# A nanobody against methylmalonyl-CoA epimerase

The starting design is a 119-residue nanobody (VHH) that meets its target, a Bacteroidota methylmalonyl-CoA epimerase, through all three CDR loops.

Target sequence: MHHIEHIGIAVKSLAASQPLFETLLNTNCYKTETVEGEGVNTAFFKVGETKVELLQSIHEDGVIGKFILNKGEGIHHIAFAVENLREEIARLKAAGFRILNEEPKAGADNKWVCFLHPKDTNSVLVELCEERK

Starting nanobody: QVQLQESGGGLVQAGGSLRLSCAASGSTDILAYYGWYRQAPGKLRELVAAISDDGNTNYADSVKGRFTISRDNAKNTVYLQMNSLKAEDTAVYYCNADNYIPSLSKDYWGQGTQVTVSS

This is the structural model for those sequences.
């Protein structure tokens, strides 16, 4: 584990929440991205080494849409930056953590990503991410 | 590789009750959310009820107080208890399941089970 790379926050509307977080964090959103493979529109904020990512589902029935339906708006996941994702997956599996997607997938912000099963991490969805080359 | 199988549909008189079941098989440990949807002829498919992995439920306004969604995690089965059935509840009912993360954004659907409410 290197550092907390980002916190993903599920929101109903980027148009409403982006200005709110610009005010809260006293900084502008520095990038927006449509992440087709995750079905989300993302707004990015940098706070020190950590990013805050606002996530709006492209379709209401996508995973972020269903998260909001069932749990409301709020923190969806915490992501940790790792230098070698496959090595970290192997280490965590040996320690008894379940990996939701053992094959890393493309995620937002040019990352490879894997997620741990939240039942193993106190109901917190944990992402591991590595820079794509 | 998740398969969903609905059962429990049929013909019932108005005011009656039915219990639908949806059995999930395969790699079910990735599933976070289950839902029941229905589609009447000539209408769009609509959400009826949803349940999360922690037991939170959501219902369409048209079924609140009459329908109850529940899950039995040991059996990987989701139920829809339908009470006080009305003619407007006549539809094909579909079980749906979805996962924890957007990057696995494929959801799963059953084949559907017919519910017919007669007067």
């Amino acid at each position: 584990m290197h550092h907390i790379e980002h916190i993903g926050i599920a929101v109903k509307s980027l148009a409403a929440s982006q200005p709110l977080f610009e005010t809260l964090l006293n900084t502008n959103c520095y990038k927006t991205e449509t992440v087709e493979g995750e079905g989300v529109n993302t707004a990015f904020f940098k706070v020190g080494e950590t990013k805050v990512e606002l996530l709006q589902s492209i379709h209401e029935d996508g995973v972020i849409g269903k998260f909001i339906l069932n749990k409301g708006e709020g923190i969806h996941h915490i992501a940790f930056a790792v230098e070698n994702l496959r090595e970290e997956i192997a280490r965590l599996k040996a320690a008894g953590f379940r990996i939701l997607n053992e094959e890393p997938k493309a995620g937002a912000d040019n990352k490879w990503v894997c997620f741990l099963h939240p039942k193993d991490t106190n109901s917190v969805l944990v992402e591991l991410c590595e820079e794509r080359k | 590789q998740v398969q969903l199988q609905e059962s429990g549909g049929g013909l019932v008189q108005a005011g009656g009750s039915l219990r639908l079941s949806c059995a999930a098989s395969g790699s079910t440990d990735i599933l976070a959310y289950y839902g029941w949807y229905r589609q009447a002829p000539g209408k769009l498919r609509e959400l009826v009820a949803a349940i999360s992995d922690d037991g939170n439920t959501n219902y369409a306004d048209s079924v609140k107080g009459r329908f109850t969604i529940s899950r039995d995690n040991a059996k990987n089965t989701v139920y829809l208890q339908m009470n006080s059935l009305k003619a407007e509840d006549t539809a094909v009912y579909y079980c749906n399941a979805d996962n924890y993360i957007p990057s696995l954004s494929k959801d799963y659907w059953g084949q559907g089970t017919q519910v017919t409410v007669s007067s």

Numbering is sequential along each chain, with no antibody scheme applied. CDR1 and CDR2 lie against the target's helical stretch from Lys66 to Lys71, where binder aspartates pair with both lysines. Binder Asp29 reaches target His117, while the CDR3 tip spreads over target Glu38, His76, Phe115 and Leu125.

All structures and binding outcomes here are computed, and none has been tested by experiment. Each candidate carries mutations to the running best nanobody and is compared with it.

## 1. p.Tyr33Ser, p.Ala50Leu and p.Tyr100Val

Binder Tyr33 rests on target Lys66 and Asn70, Ala50 grazes target Leu69 and Asn70, and Tyr100 lies against target Leu100, His117 and Pro118. Predicted binding is weaker, so the starting design stays. The candidate cannot be placed reliably. Shrinking two aromatic side chains may remove needed surface, but the mutations cannot be judged separately.

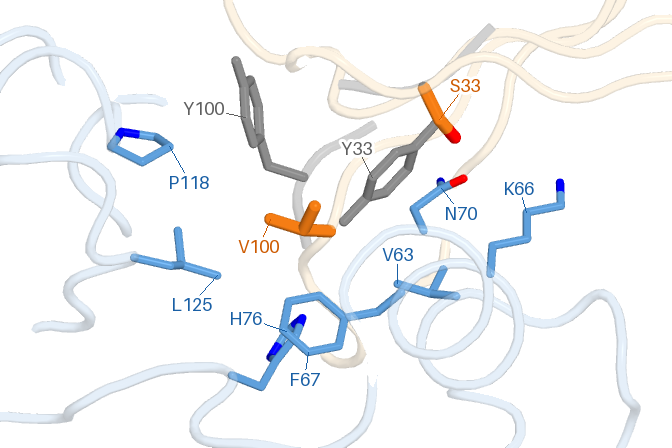
p.Tyr100Val and p.Tyr33Ser with target Lys66, Asn70 and Pro118; close-ups show old side chains in gray, new ones in orange and target residues in blue. The close-ups each come from a single predicted structure, whose polar contacts are dashed; the text goes by what most predictions agree on, which may be fewer bonds.

## 2. p.Asn56Ser, p.Asp98Asn and p.Asp107Arg

Binder Asp98 and Asp107 both form salt bridges with target Lys66, while Asn56 brushes target Asn70 and Lys71. Predicted binding hardly moves, and the mutations are dropped. Binder Asn98 hydrogen-bonds to target Lys66 and the Asp61 backbone, Arg107 pairs with that aspartate, and Ser56 stays marginal. These gains may offset the lost salt bridges.

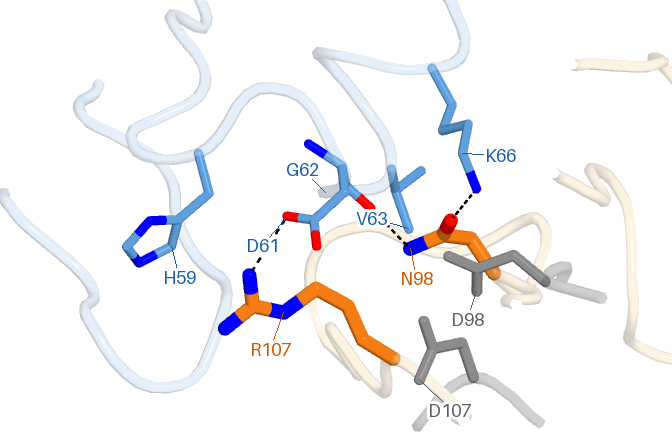
p.Asp98Asn and p.Asp107Arg with target Asp61, Val63 and Lys66.

## 3. p.Ser103Tyr

Binder Ser103, at the CDR3 tip, touches target Glu38 and Lys105. The mutation strengthens predicted binding and enters the running best. The tyrosine extends to target Gly107, Val113 and Phe115 and hydrogen-bonds to the Ala108 backbone, while its own backbone bonds to target Glu38 and Lys105. A large ring with a polar end probably fills space that serine leaves empty.

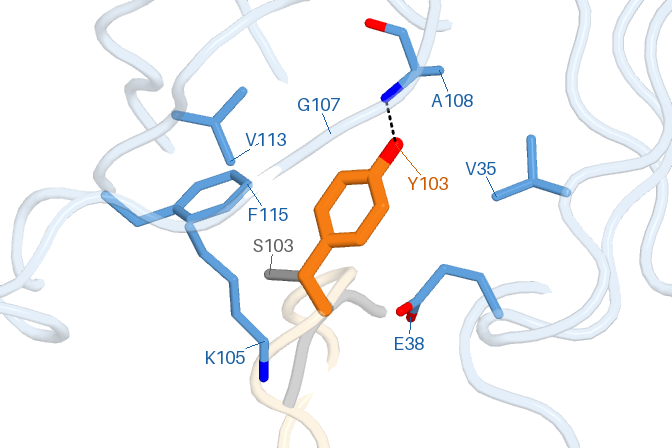
p.Ser103Tyr with target Glu38, Lys105, Ala108, Val113 and Phe115.

## 4. p.Ala32Asp and p.Tyr33Phe

Binder Ala32 has no lasting contact, and Tyr33 now lies on target Lys66, Leu69 and Asn70. Predicted binding is stronger, and both mutations are kept. Binder Asp32 forms a salt bridge with target Lys71 as Asp53 loses its own, and Phe33 preserves the ring's contacts. A better-placed charge could explain the gain, though neither mutation is tested alone.

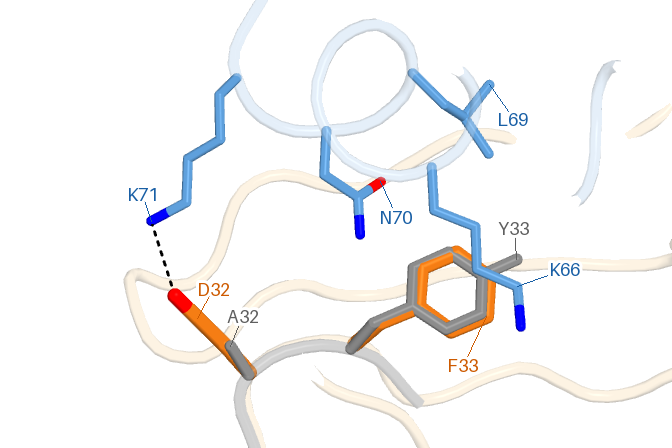
p.Tyr33Phe and p.Ala32Asp with target Lys66, Leu69, Asn70 and Lys71.

## 5. p.Asn58Asp

In CDR2, binder Asn58 leans on target Leu69 and hydrogen-bonds to that residue's backbone and to target Asn70. With aspartate, predicted binding is far weaker, and the running best stands. No dependable binding arrangement emerges. The two side chains are similar in size, so the likely cost is a negative charge beside a leucine and a backbone carbonyl.

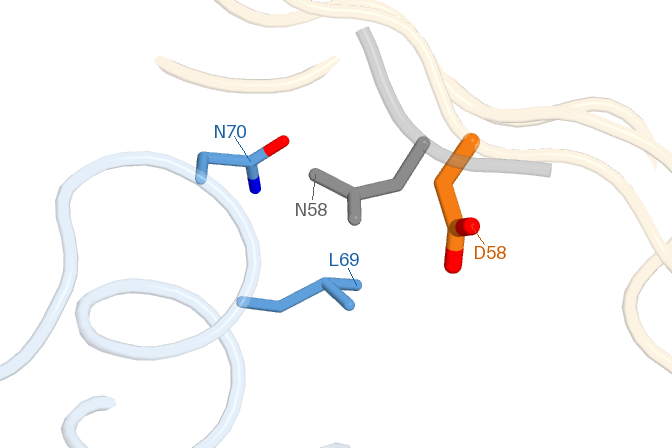
p.Asn58Asp with target Leu69 and Asn70.

## 6. p.Asp98Glu

Binder Asp98 sits against target Lys66 and forms a salt bridge with it. Predicted binding falls sharply, so the mutation is discarded. The model finds no convincing placement for this candidate. Glutamate keeps the charge but adds a methylene group, which suggests that a longer acid fits poorly here.

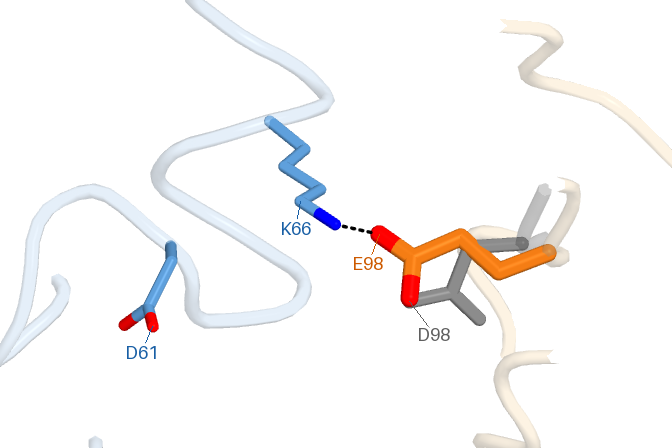
p.Asp98Glu with target Asp61 and Lys66.

## 7. p.Phe33Tyr, p.Tyr100His and p.Asp107Asn

Binder Phe33 covers target Lys66, Leu69 and Asn70, and Asp107 pairs with that lysine. Binder Tyr100 now lies on target Lys66, Phe67 and Lys71, with hydrogen bonds to Asn70 and His76.

The candidate has much weaker predicted binding and is set aside. Binder Tyr33 touches only target Lys66, His100 retains only target Phe67 and the backbone bond to His76, and Asn107 reduces a salt bridge to a hydrogen bond. The grip on the helix loosens throughout, with no single mutation clearly responsible.

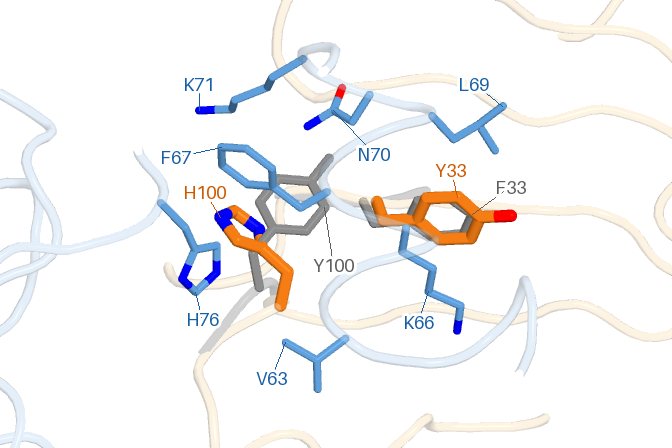
p.Tyr100His and p.Phe33Tyr with target Lys66, Phe67, Asn70 and His76.

## 8. p.Ser105His

Binder Ser105 makes only glancing contact with target Val63. Predicted binding is essentially unchanged, and serine stays in the running best. Histidine settles against the valine, but this small added contact appears to count for little.

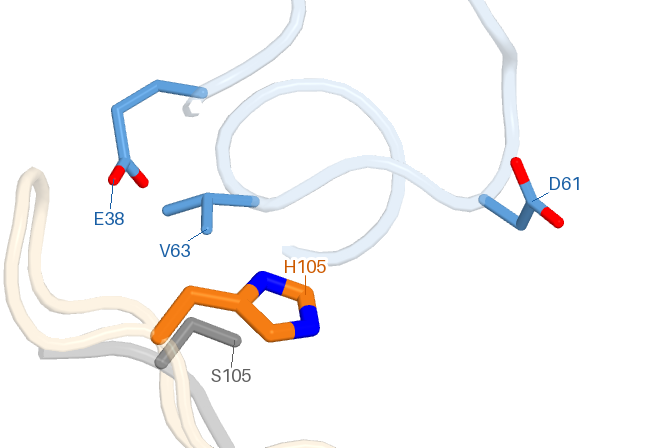
p.Ser105His with target Glu38, Asp61 and Val63.

## 9. p.Asn58Phe

Binder Asn58 contacts target Leu69 and hydrogen-bonds to its backbone and to target Asn70. Phenylalanine leaves predicted binding about level and is not adopted. The ring lies on the leucine without either hydrogen bond. Nonpolar contact may compensate, which supports charge, more than lost bonding, as the problem with aspartate.

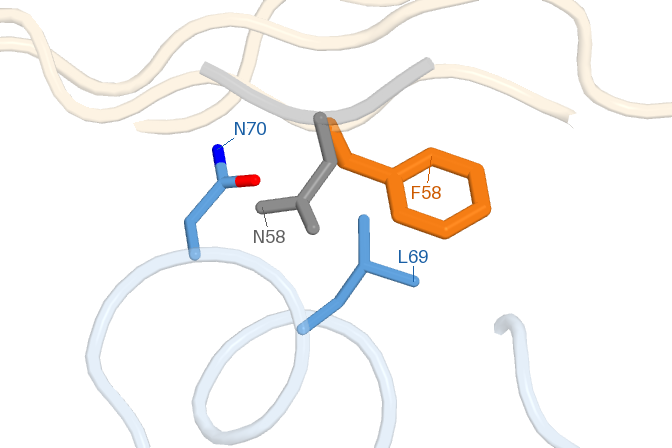
p.Asn58Phe with target Leu69 and Asn70.

## 10. p.Asp29Asn

Binder Asp29 now forms a salt bridge with target Arg98, a hydrogen bond with His117 and a backbone bond with Lys119. Predicted binding becomes far weaker, so aspartate is retained. Asparagine only skims those residues, and binder Asp32 also loses its salt bridge to target Lys71. The negative charge probably anchors CDR1 on this basic patch.

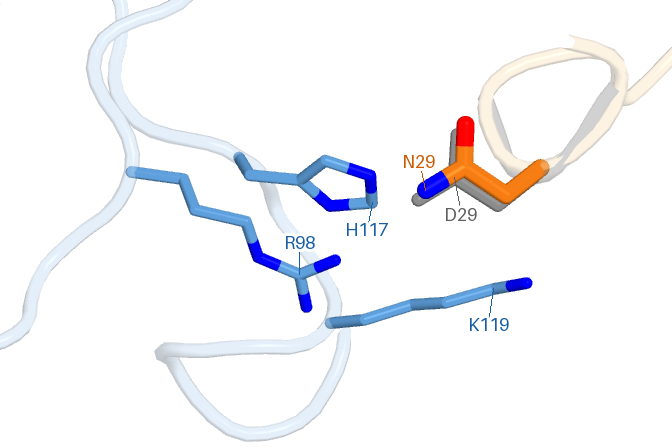
p.Asp29Asn with target Arg98, His117 and Lys119.

## 11. p.Phe33Ile, p.Ala50Ser and p.Asn58Tyr

All three binder residues meet target Leu69 and Asn70: Phe33 lies on them and on target Lys66, Ala50 grazes them, and Asn58 hydrogen-bonds to them. The result is weaker predicted binding, and nothing carries forward.

Binder Ser50 gains a hydrogen bond to target Asn70, but Ile33 loses target Leu69 and Tyr58 keeps only that leucine. The salt bridge from binder Asp32 also disappears. Since a ring is tolerated at position 58, losing the ring at 33 is a plausible but unproven cause.

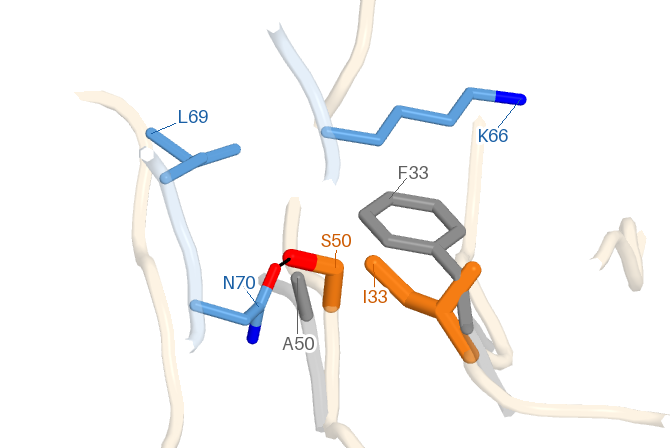
p.Phe33Ile and p.Ala50Ser with target Lys66, Leu69 and Asn70.

## 12. p.Tyr100Leu, p.Pro102Ile and p.Ser105His

Binder Tyr100 lies along target Lys66, Phe67, Asn70 and Lys71, Pro102 rests on target His76 and Phe115, and Ser105 brushes target Val63. Together the mutations give stronger predicted binding, and the candidate becomes the running best.

Binder Leu100 keeps target Lys66, Phe67 and the backbone bond to His76. Binder Ile102 reaches target Glu38, Val40, Leu55 and His76, and His105 meets target Val63. Because p.Ser105His alone makes little difference, the gain probably comes from a better nonpolar fit at 100, 102 or both.

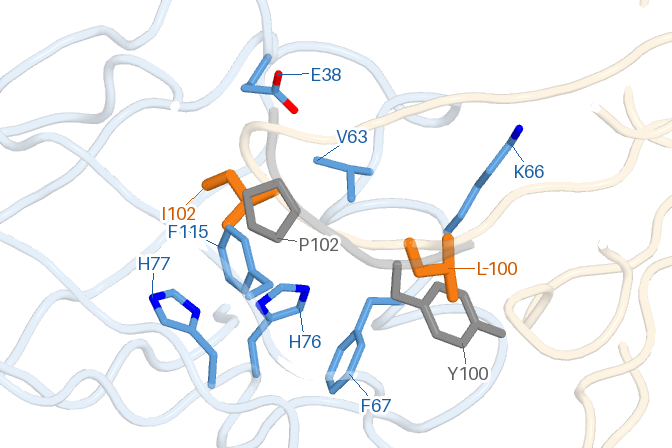
p.Tyr100Leu and p.Pro102Ile with target Glu38, Lys66, Phe67, His76 and Phe115.

## 13. p.Asp98Ala

Binder Asp98 still lies against target Lys66 in a salt bridge. Predicted binding is stronger with alanine, which joins the running best. The new residue scarcely reaches the lysine, so the contacts do not explain the gain. Given the glutamate result, a cramped site where an acid costs more than it returns is one possibility.

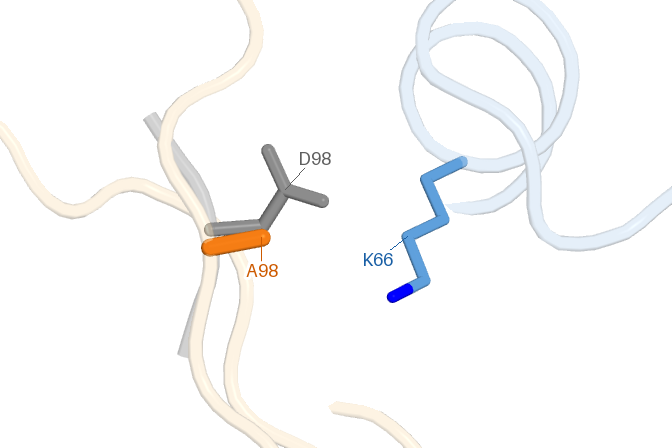
p.Asp98Ala with target Lys66.

## 14. p.Phe33Glu and p.Ile102Val

Binder Phe33 spans target Lys66, Leu69 and Asn70, while Ile102 touches target Glu38, Val40 and His76. This pair weakens predicted binding greatly and is rejected. Binder Glu33 keeps only target Lys66, without a salt bridge, and Val102 keeps only target His76. Both sites lose nonpolar surface, and either could account for the drop.

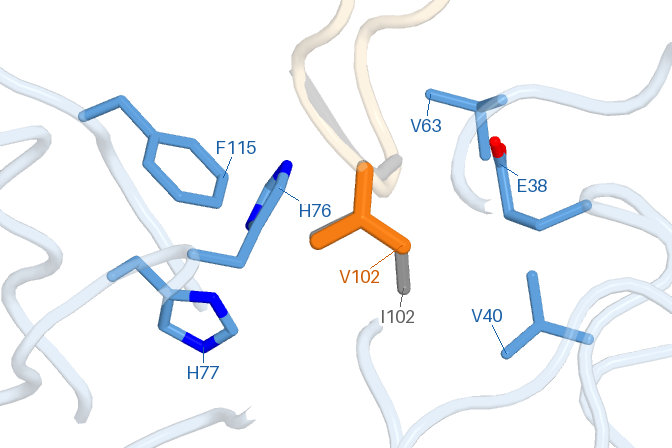
p.Ile102Val with target Glu38, Val40 and His76.

## 15. p.His105Tyr

Binder His105 rests against target Val63. Predicted binding stays about the same, and histidine remains. Tyrosine keeps the valine contact and also lies against target Lys66 and hydrogen-bonds to it. As with serine and histidine, the choice of side chain here seems to matter little.

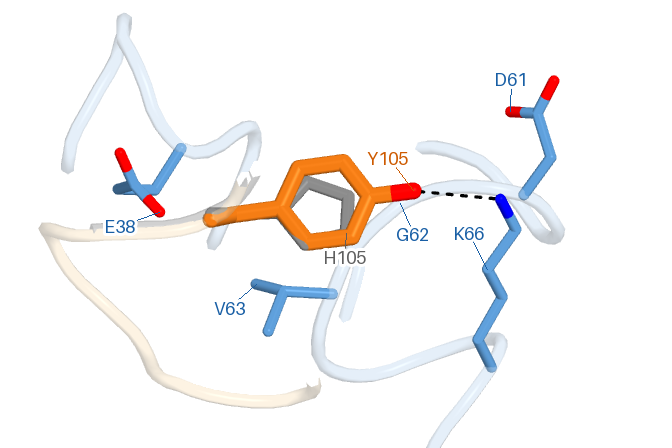
p.His105Tyr with target Val63 and Lys66.

## 16. p.Tyr103Ser

Binder Tyr103 lies among target Val35, Gly107, Val113 and Phe115, with hydrogen bonds to Glu38, Lys105 and Ala108. Returning to serine makes predicted binding weaker, so tyrosine stays. Serine still contacts target Glu38, Lys105 and Phe115 but loses the rest. This agrees with candidate 3 and suggests that the ring's reach matters.

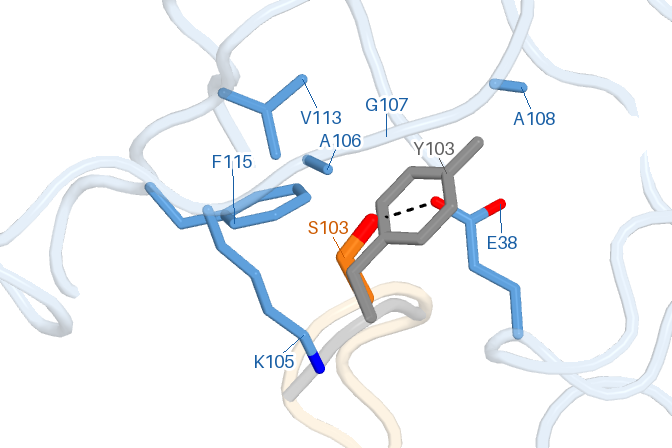
p.Tyr103Ser with target Glu38, Lys105, Ala108, Val113 and Phe115.

## The resulting design

Candidate 13 is the best overall, with a confidently modelled interface and far stronger predicted binding than the start. It carries p.Ala32Asp, p.Tyr33Phe, p.Asp98Ala, p.Tyr100Leu, p.Pro102Ile, p.Ser103Tyr and p.Ser105His.

Final nanobody: QVQLQESGGGLVQAGGSLRLSCAASGSTDILDFYGWYRQAPGKLRELVAAISDDGNTNYADSVKGRFTISRDNAKNTVYLQMNSLKAEDTAVYYCNAANLIIYLHKDYWGQGTQVTVSS

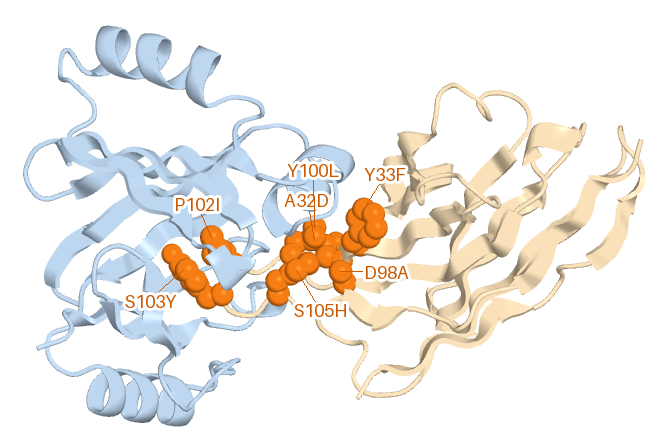
The whole final complex, with the target in pale blue, the binder in pale orange and side chains that differ from the start as orange spheres.

## What this target wants from a binder

The predictions favor a largely nonpolar CDR3 tip supported by acids in CDR1. The clearest evidence is for tyrosine at binder position 103, against target Val113 and Phe115, and aspartate at 29, facing target Arg98, His117 and Lys119.

Grouped mutations support leucine at binder position 100 against target Phe67, and isoleucine at 102 against target Val40 and His76. They also support phenylalanine at 33 across target Lys66, Leu69 and Asn70, with aspartate at 32 toward target Lys71. Binder Asp107 keeps a salt bridge to target Lys66, but position 98 does better with alanine. Position 58 accepts asparagine or phenylalanine, and 105 accepts serine, histidine or tyrosine.

The predictions argue against aspartate at binder position 58, glutamate at 98, removing the charge at 29 and shrinking 103 to serine. Every candidate without a ring at 33 also fares worse, although each carries other mutations.